A phenylalanine near the end of the target's helical binding surface sat among side chains from both helices of an 86-residue minibinder. The target was a Ska2 N-terminal domain-containing protein from Cucujiformia. All structures and effects described here were computed, and none was confirmed by experiment.

Target sequence: MKAEMEQAVEDLESKMKQTDERMDTLALQVSNIEDDLFSESGEQVEVNVLLKSVGEVRDNYQNLRKELMEVQDLQKQLSTSLHTQLTLMQTQFKMLKEKLPQPPKKQDGQASGNCRNGSATSDK

Starting binder: SIKEAIKDYKKWSKATSKELKEFKKEVKEVKKSVGDDEEAKEELEEMLERLEELSKQVDAIGAFYDNLEDAFEFFEERFDVPEELN

A model of the two together, with the target as the first chain:
């Protein structure tokens, strides 16, 4: 269980980094296409080169979507594991609070372990 | 769709981060009220460390989806992305 969580965290971090890098590459490719289309230098860019560049952007976008699906699968695993850990910690925190004899009128005994009636305003 | 999934996971990240912050506050308050019980202080400190680790993981996930949403807005402004491909 710990090894599965640690592996899932590493896998998610790796996939997020890979996806971030693809997003950066896509942004650069798109900016280069825009620069070629709107060049003020009068330099003409051949249409076949532009079409190839657009095709590469489309291909990279499809890969980004595949990577995102993998990230979402890992994310689902991590959200489930995180919820389980949070529930366990909340239980541990509750048990620790019950061990602490902070209220003077509450006994240190085991009798308060069973909450028999829940009205806080009647607890005198 | 991918856009709906991004929105859902961003919501999850924000709600979970808030829940973690509230739980950390509760743990800190109890830690301050634990007089001489050193064992209880150590247990509460371990809980805080673990909650901080979980908070970092949740916040990193949220930042990733924020960046992804920004990237999709950038691409949509420049390309017509069909709904079925999102």
């Amino acid at each position: 269980m710990k090894a599965e969580m640690e592996q899932a965290v590493e896998d998610l971090e790796s996939k997020m980094k890979q996806t971030d890098e693809r997003m950066d590459t896509l942004a650069l490719q798109v900016s280069n296409i825009e620069d070629d289309l709107f060049s003020e230098s009068g330099e003409q860019v051949e249409v076949n080169v532009l079409l190839k560049s657009v095709g590469e952007v489309r291909d990279n976008y499809q890969n980004l979507r595949k990577e995102l699906m993998e990230v979402q699968d890992l994310q689902k695993q991590l959200s489930t594991s995180l919820h389980t850990q949070l529930t366990l910690m909340q239980t541990q925190f509750k048990m620790l609070k019950e061990k602490l004899p902070q209220p003077p009128k509450k006994q240190d005994g085991q009798a308060s372990g069973n909450c028999r009636n829940g009205s806080a305003t009647s607890d005198k | 769709s991918i856009k709906e999934a991004i929105k859902d996971y961003k919501k999850w990240s924000k709600a979970t981060s808030k829940e973690l912050k509230e739980f950390k506050k509760e743990v800190k308050e109890v830690k301050k009220s634990v007089g001489d019980d050193e064992e209880a202080k150590e247990e509460l400190e371990e809980m805080l460390e673990r909650l901080e680790e979980l908070s970092k993981q949740v916040d990193a996930i949220g930042a990733f989806y924020d960046n992804l949403e920004d990237a999709f807005e950038f691409f949509e402004e420049r390309f017509d992305v069909p709904e079925e491909l999102n």

That phenylalanine was target Phe93. Each variant was made from, and compared with, the reference: the best design so far, initially the starting binder.

## Variant 1: positions 23 and 26

F23N with E26Y made the modelled interaction much weaker. In the binder's first helix, Phe23 had rested against target Met89, Gln90 and Phe93, whereas Asn23 only grazed Gln90. Binder Tyr26 kept the glutamate's contact with target Phe93 and added a hydrogen bond to Lys97. Lost nonpolar cover or the bulky new tyrosine could have been responsible.

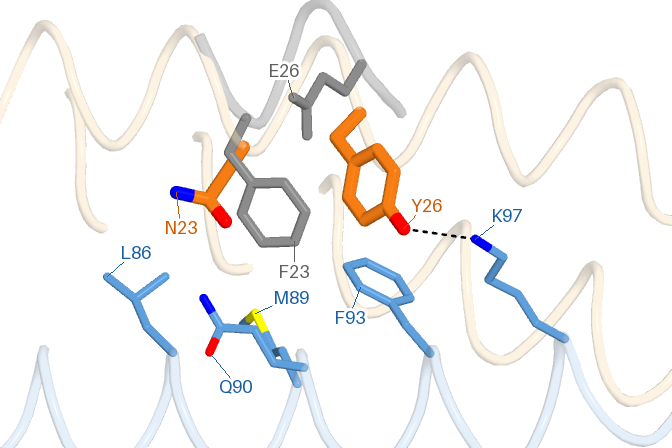
F23N and E26Y near target Met89, Gln90, Phe93 and Lys97, with old side chains gray, new ones orange and target residues blue. The close-ups each come from a single predicted structure, whose polar contacts are dashed; some don't hold up in repeat predictions, and the text doesn't count them.

## Variant 2: positions 23 and 50

F23Q with R50N left the modelled interaction about the same. Binder Gln23 traded the ring's packing for a hydrogen bond to target Gln90. On the binder's second helix, Asn50 lost the arginine's hydrogen bond to target Gln85 and most of its contact with Met89, which binder Met47 now reached. An aromatic ring at 23 therefore seemed dispensable.

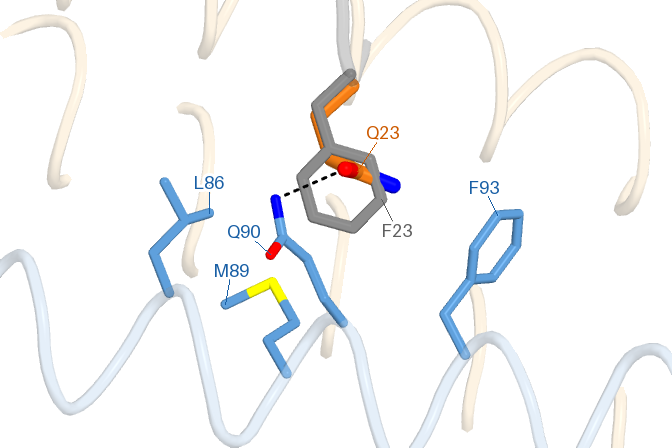
F23Q beside target Met89, Gln90 and Phe93.

## Variant 3: positions 26 and 75

Pairing E26Q with F75Y made no appreciable difference to the modelled interaction. Binder Gln26 still touched target Phe93, suggesting that this contact needed no charge. The second-helix ring at 75 stayed against target Leu26 and Tyr61 while exchanging Val30 for Val57, apparently finding room for its hydroxyl.

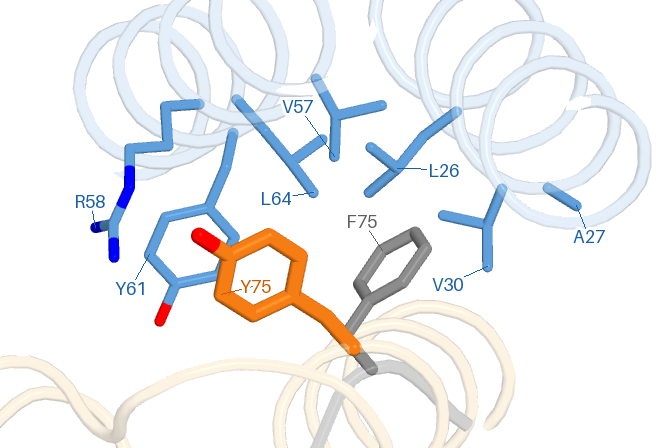
F75Y among target Leu26, Val30, Val57 and Tyr61.

## Variant 4: positions 26 and 34

With E26D and V34A, the modelled interaction held steady. The binder's shorter Asp26 still reached target Phe93. In the loop between the binder's helices, Ala34 settled against target Leu100, which valine had only brushed, and binder Asp37 and Ala40 joined it. This closer approach brought no net benefit, and the starting binder remained the reference.

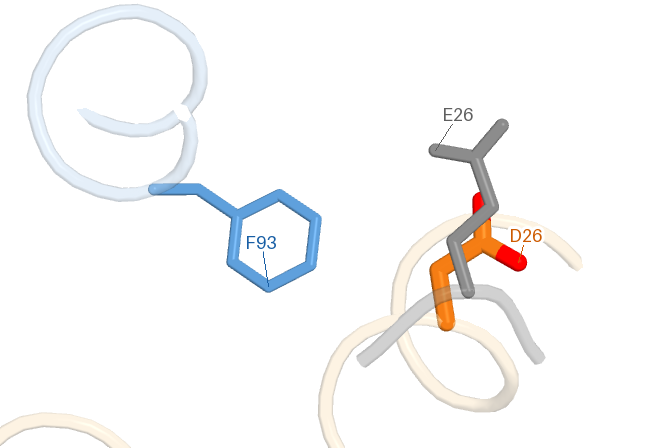
E26D next to target Phe93.

## Variant 5: positions 23 and 64

The replacements F23L and F64Y strengthened the modelled interaction, and both were carried forward. On the binder's second helix, Phe64 had lain among target Met16, Thr19, Asp20, Leu68 and Val71. Tyrosine kept Met16 and Asp20 and formed a hydrogen bond to Thr19, plausibly suiting a patch that is partly greasy and partly polar. Binder Leu23 retained only target Phe93 from the old ring's partners. Neither replacement was tested alone, so the gain belonged to the pair.

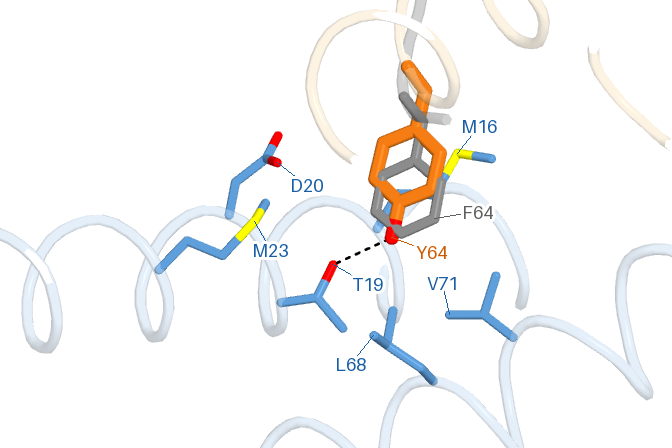
F64Y among target Met16, Thr19, Asp20, Leu68 and Val71.

## Variant 6: positions 9 and 78

Y9G with R78E left the modelled interaction essentially unchanged, and neither was kept. Glycine in the first helix gave up most of the tyrosine's contact with target Gln75. At the end of the binder's second helix, Glu78 still touched target Val30, but the salt bridge to Glu34 became a meeting of like charges. Binder Trp12 picked up target Gln75 and Leu78, which may have compensated.

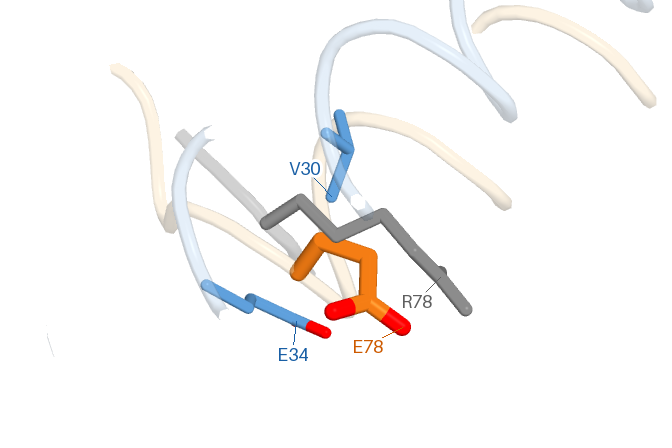
R78E near target Val30 and Glu34, with the old binder laid onto the new pose.

## Variant 7: positions 47 and 64

After M47A and Y64L, the modelled interaction was weaker. Binder Met47, in the second helix, had leaned on target Gln92 and Phe93; alanine merely skimmed Met89. Binder Leu64 found target Leu12, Met16 and Val71 but had no hydroxyl to offer Thr19. The pose also shifted, so the cost could have come from either site or from the rearrangement.

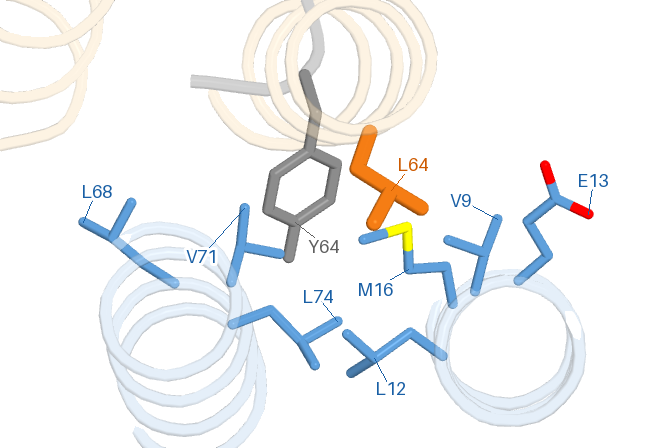
Y64L near target Leu12, Met16 and Val71.

## Variant 8: positions 26 and 74

E26Q combined with F74L weakened the modelled interaction. Binder Gln26 stayed on target Phe93, as in variant 3, where it had been tolerated. That pointed to the second helix: binder Phe74 had covered target Ala27 and Val30, while leucine made no lasting contact. Such small target side chains probably require a partner with a ring's reach.

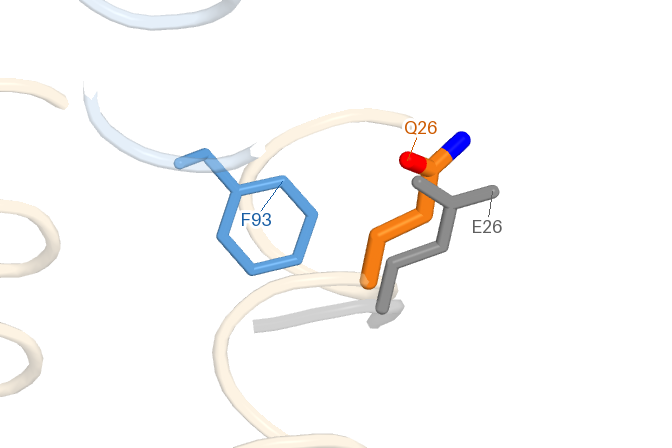
E26Q beside target Phe93.

## Variant 9: positions 2 and 71

I2P and A71G gave a weaker modelled interaction. At the start of the binder's first helix, Ile2 had touched target Arg65 and Leu68, and proline kept only Arg65. In the second helix, Gly71 lacked the methyl group that had met target Met23. Both replacements removed nonpolar contact, and glycine also tends to loosen helices, so either could have contributed.

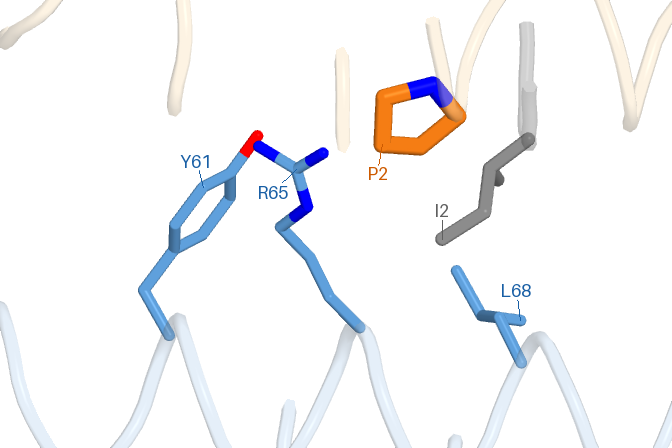
I2P near target Tyr61, Arg65 and Leu68.

## Variant 10: positions 57 and 68

With Q57I and L68S, both in the second helix, the modelled interaction grew stronger, and this variant became the reference. Binder Gln57 had hardly reached target Met5 and Val9, whereas isoleucine sat against Val9, a natural match of branched hydrophobic groups. Binder Ser68 kept target Met23 but let go of target Leu68. The new packing at 57 offered the simpler explanation, though its contribution was never isolated.

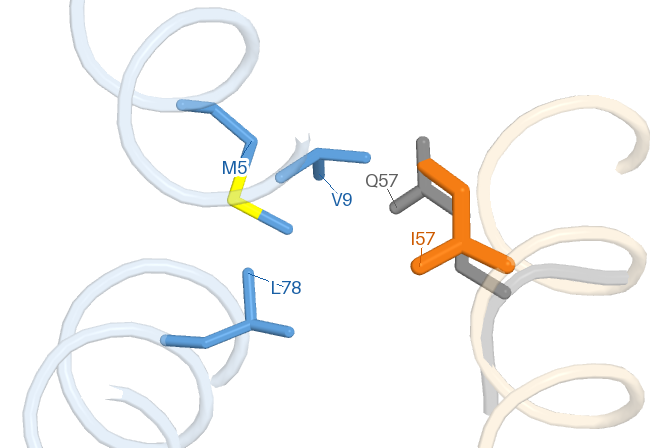
Q57I beside target Met5, Val9 and Leu78.

## Variant 11: positions 16 and 64

T16W with Y64E sharply weakened the modelled interaction. In the first helix, tryptophan spread over target Leu82, His83 and Leu86, where threonine had just brushed Leu82. Binder Glu64 kept target Met16 but lost the hydrogen bond to Thr19 and brought a negative charge close to Asp20. Repulsion and loss of the ring may have outweighed anything the tryptophan added.

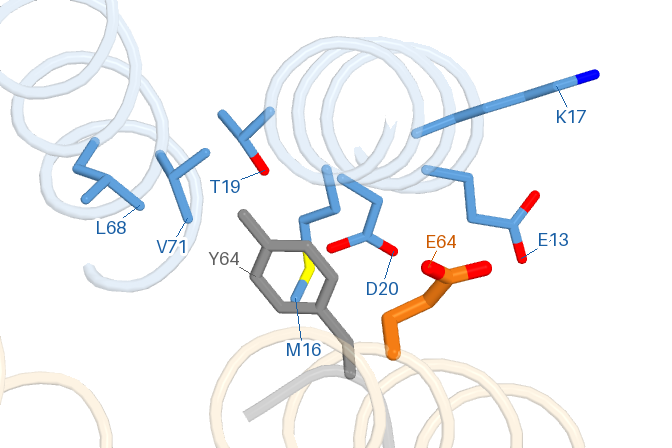
Y64E among target Met16, Thr19 and Asp20.

## Variant 12: positions 64 and 83

Y64L and E83D left the modelled interaction far weaker. Binder position 83, in the tail, had no persistent target contact with either acid. Binder Leu64 lay toward target Leu12, Glu13 and Met16, abandoning Thr19 and Asp20, and binder Ser68 came away from target Met23. With so conservative a companion replacement, losing the tyrosine was the likely cause.

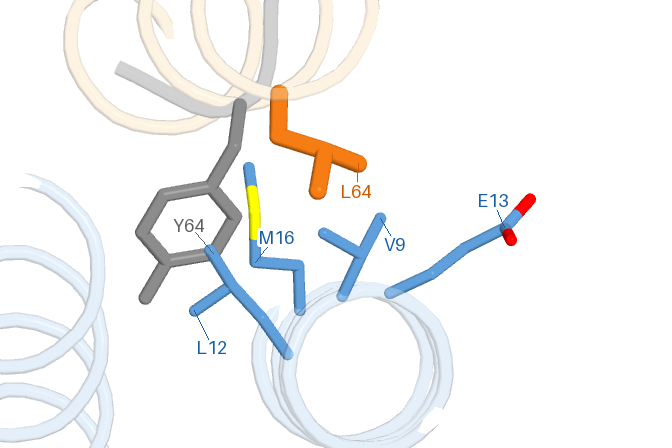
Y64L near target Leu12, Glu13 and Met16, with the old binder superposed on the new pose.

## Variant 13: positions 2 and 72

Under I2R and F72Q, the modelled interaction became much weaker. Binder Arg2 still touched target Leu68 but put a positive charge beside Arg65. In the binder's second helix, Phe72 had nestled among target Tyr61, Leu64 and Leu68, and glutamine held on to none of them. Charge repulsion and an uncovered hydrophobic patch were both credible causes.

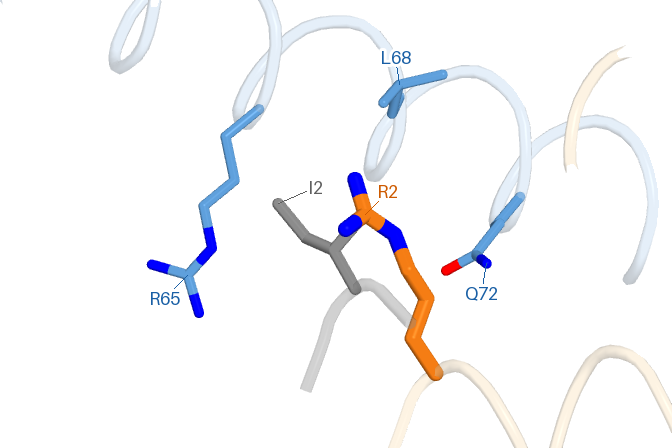
I2R beside target Arg65, Leu68 and Gln72.

## Variant 14: positions 47 and 78

M47D together with R78Y greatly weakened the modelled interaction. Binder Asp47 set a carboxylate against target Met89 and Phe93, where methionine had offered Gln92 and Phe93 a nonpolar surface, and binder Glu26 and Val30 also lost Phe93. Binder Tyr78 kept target Val30 and Glu34, with a hydrogen bond replacing the salt bridge. Since variant 6 had tolerated losing that bridge, suspicion fell mainly on the aspartate.

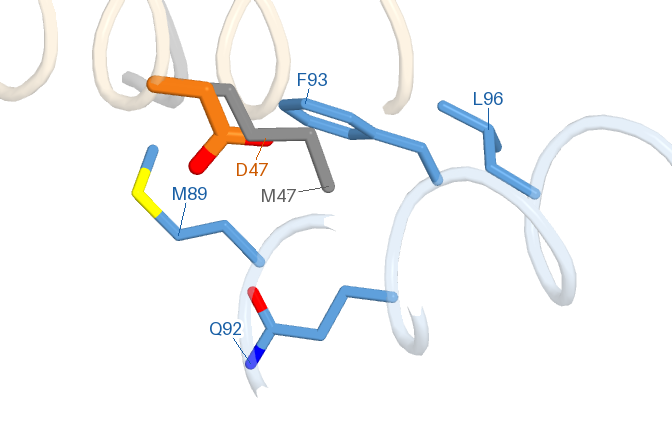
M47D among target Met89, Gln92, Phe93 and Leu96.

## Variant 15: positions 64 and 85

Combining Y64L with L85N produced a far weaker modelled interaction. Binder Leu64 again met target Leu12, Glu13 and Met16, without the tyrosine's bond to Thr19. In the binder's tail, Asn85 lost the leucine's glancing contact with target Arg65. The resemblance to variant 12 implicated position 64, without clearing position 85.

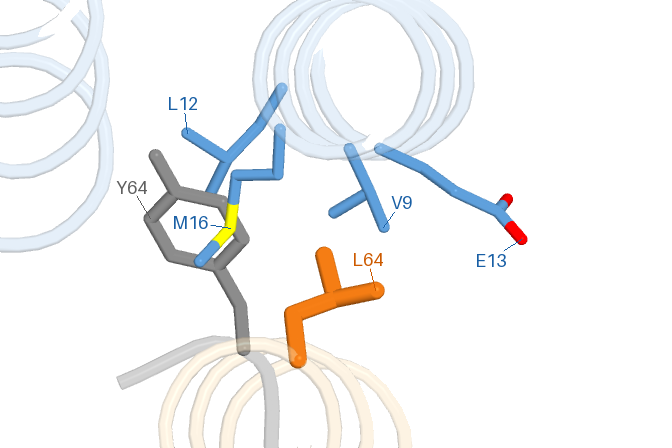
Y64L by target Val9, Leu12, Glu13 and Met16, with the old binder overlaid on the new pose.

## Variant 16: positions 64 and 84

With Y64E and E84K, the modelled interaction was much weaker. Neither side chain at binder tail position 84 engaged the target consistently. Binder Glu64 stayed on target Met16, left Thr19 and Asp20, and this time approached the like charge of Glu13. With target acids on either side of Met16, this patch seemed a poor home for another carboxylate.

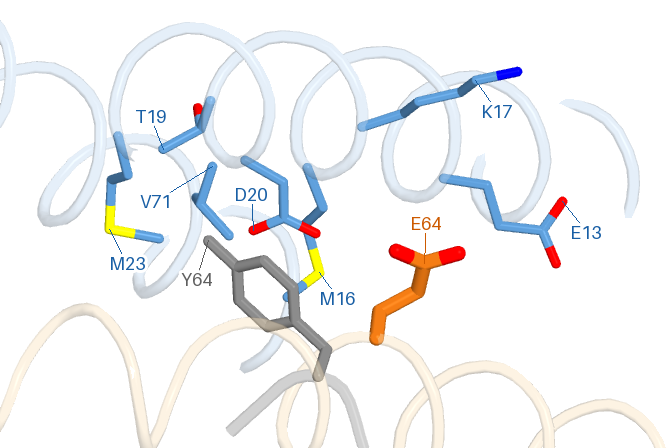
Y64E near target Glu13, Met16, Thr19 and Asp20.

## Variant 17: positions 5 and 85

A5L and L85M weakened the modelled interaction by a wide margin. Leucine in the first helix made fuller contact with target Gln72 than alanine had, while binder Met85 lost the light touch on target Arg65. Elsewhere, binder Leu20, Phe74 and Arg78 parted from target Leu86, Ala27 and Val30, respectively. The local contacts did not explain so large an effect.

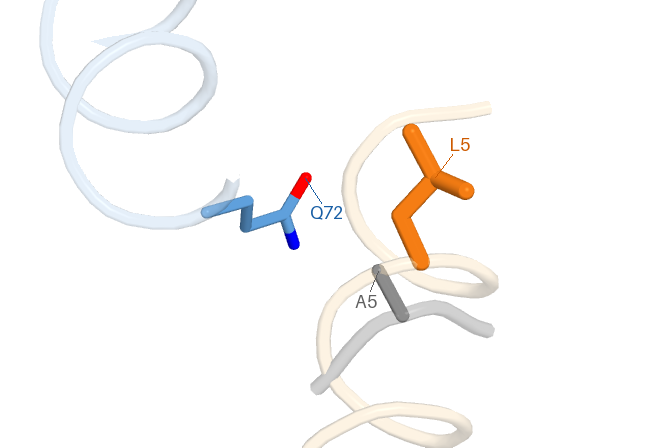
A5L next to target Gln72.

## What the target wants

The best design was variant 10, carrying F23L, Q57I, F64Y and L68S. Its modelled interaction was much stronger than the starting binder's, and its interface was predicted with confidence.

Final binder: SIKEAIKDYKKWSKATSKELKELKKEVKEVKKSVGDDEEAKEELEEMLERLEELSKIVDAIGAYYDNSEDAFEFFEERFDVPEELN

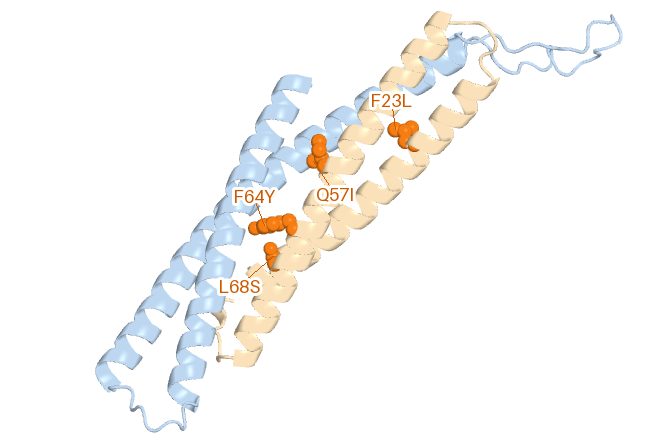
The final complex, with the target pale blue, the binder pale orange and side chains that differ from the start as orange spheres.

The predictions favored a long, mostly hydrophobic binder face, although paired replacements made each individual preference an inference. The clearest was for tyrosine at binder position 64, with its ring on target Met16 and a hydrogen bond to Thr19. Every variant with leucine or glutamate there fared worse.

Along the same helix, they favored isoleucine at 57 against target Val9, alanine at 71 against Met23, phenylalanine at 72 among Tyr61, Leu64 and Leu68, and phenylalanine at 74 over Ala27 and Val30. Serine sufficed at binder position 68, and isoleucine suited position 2. Around target Phe93, the best design used binder Met47 and Leu23, while position 26 accepted glutamate, glutamine or aspartate.

The predictions argued against acids at binder positions 47 and 64, a positive charge beside target Arg65, and trimming the side chains at 47, 71, 72 or 74. Added contacts alone, as with binder Trp16 or Leu5, did not guarantee a stronger modelled interaction.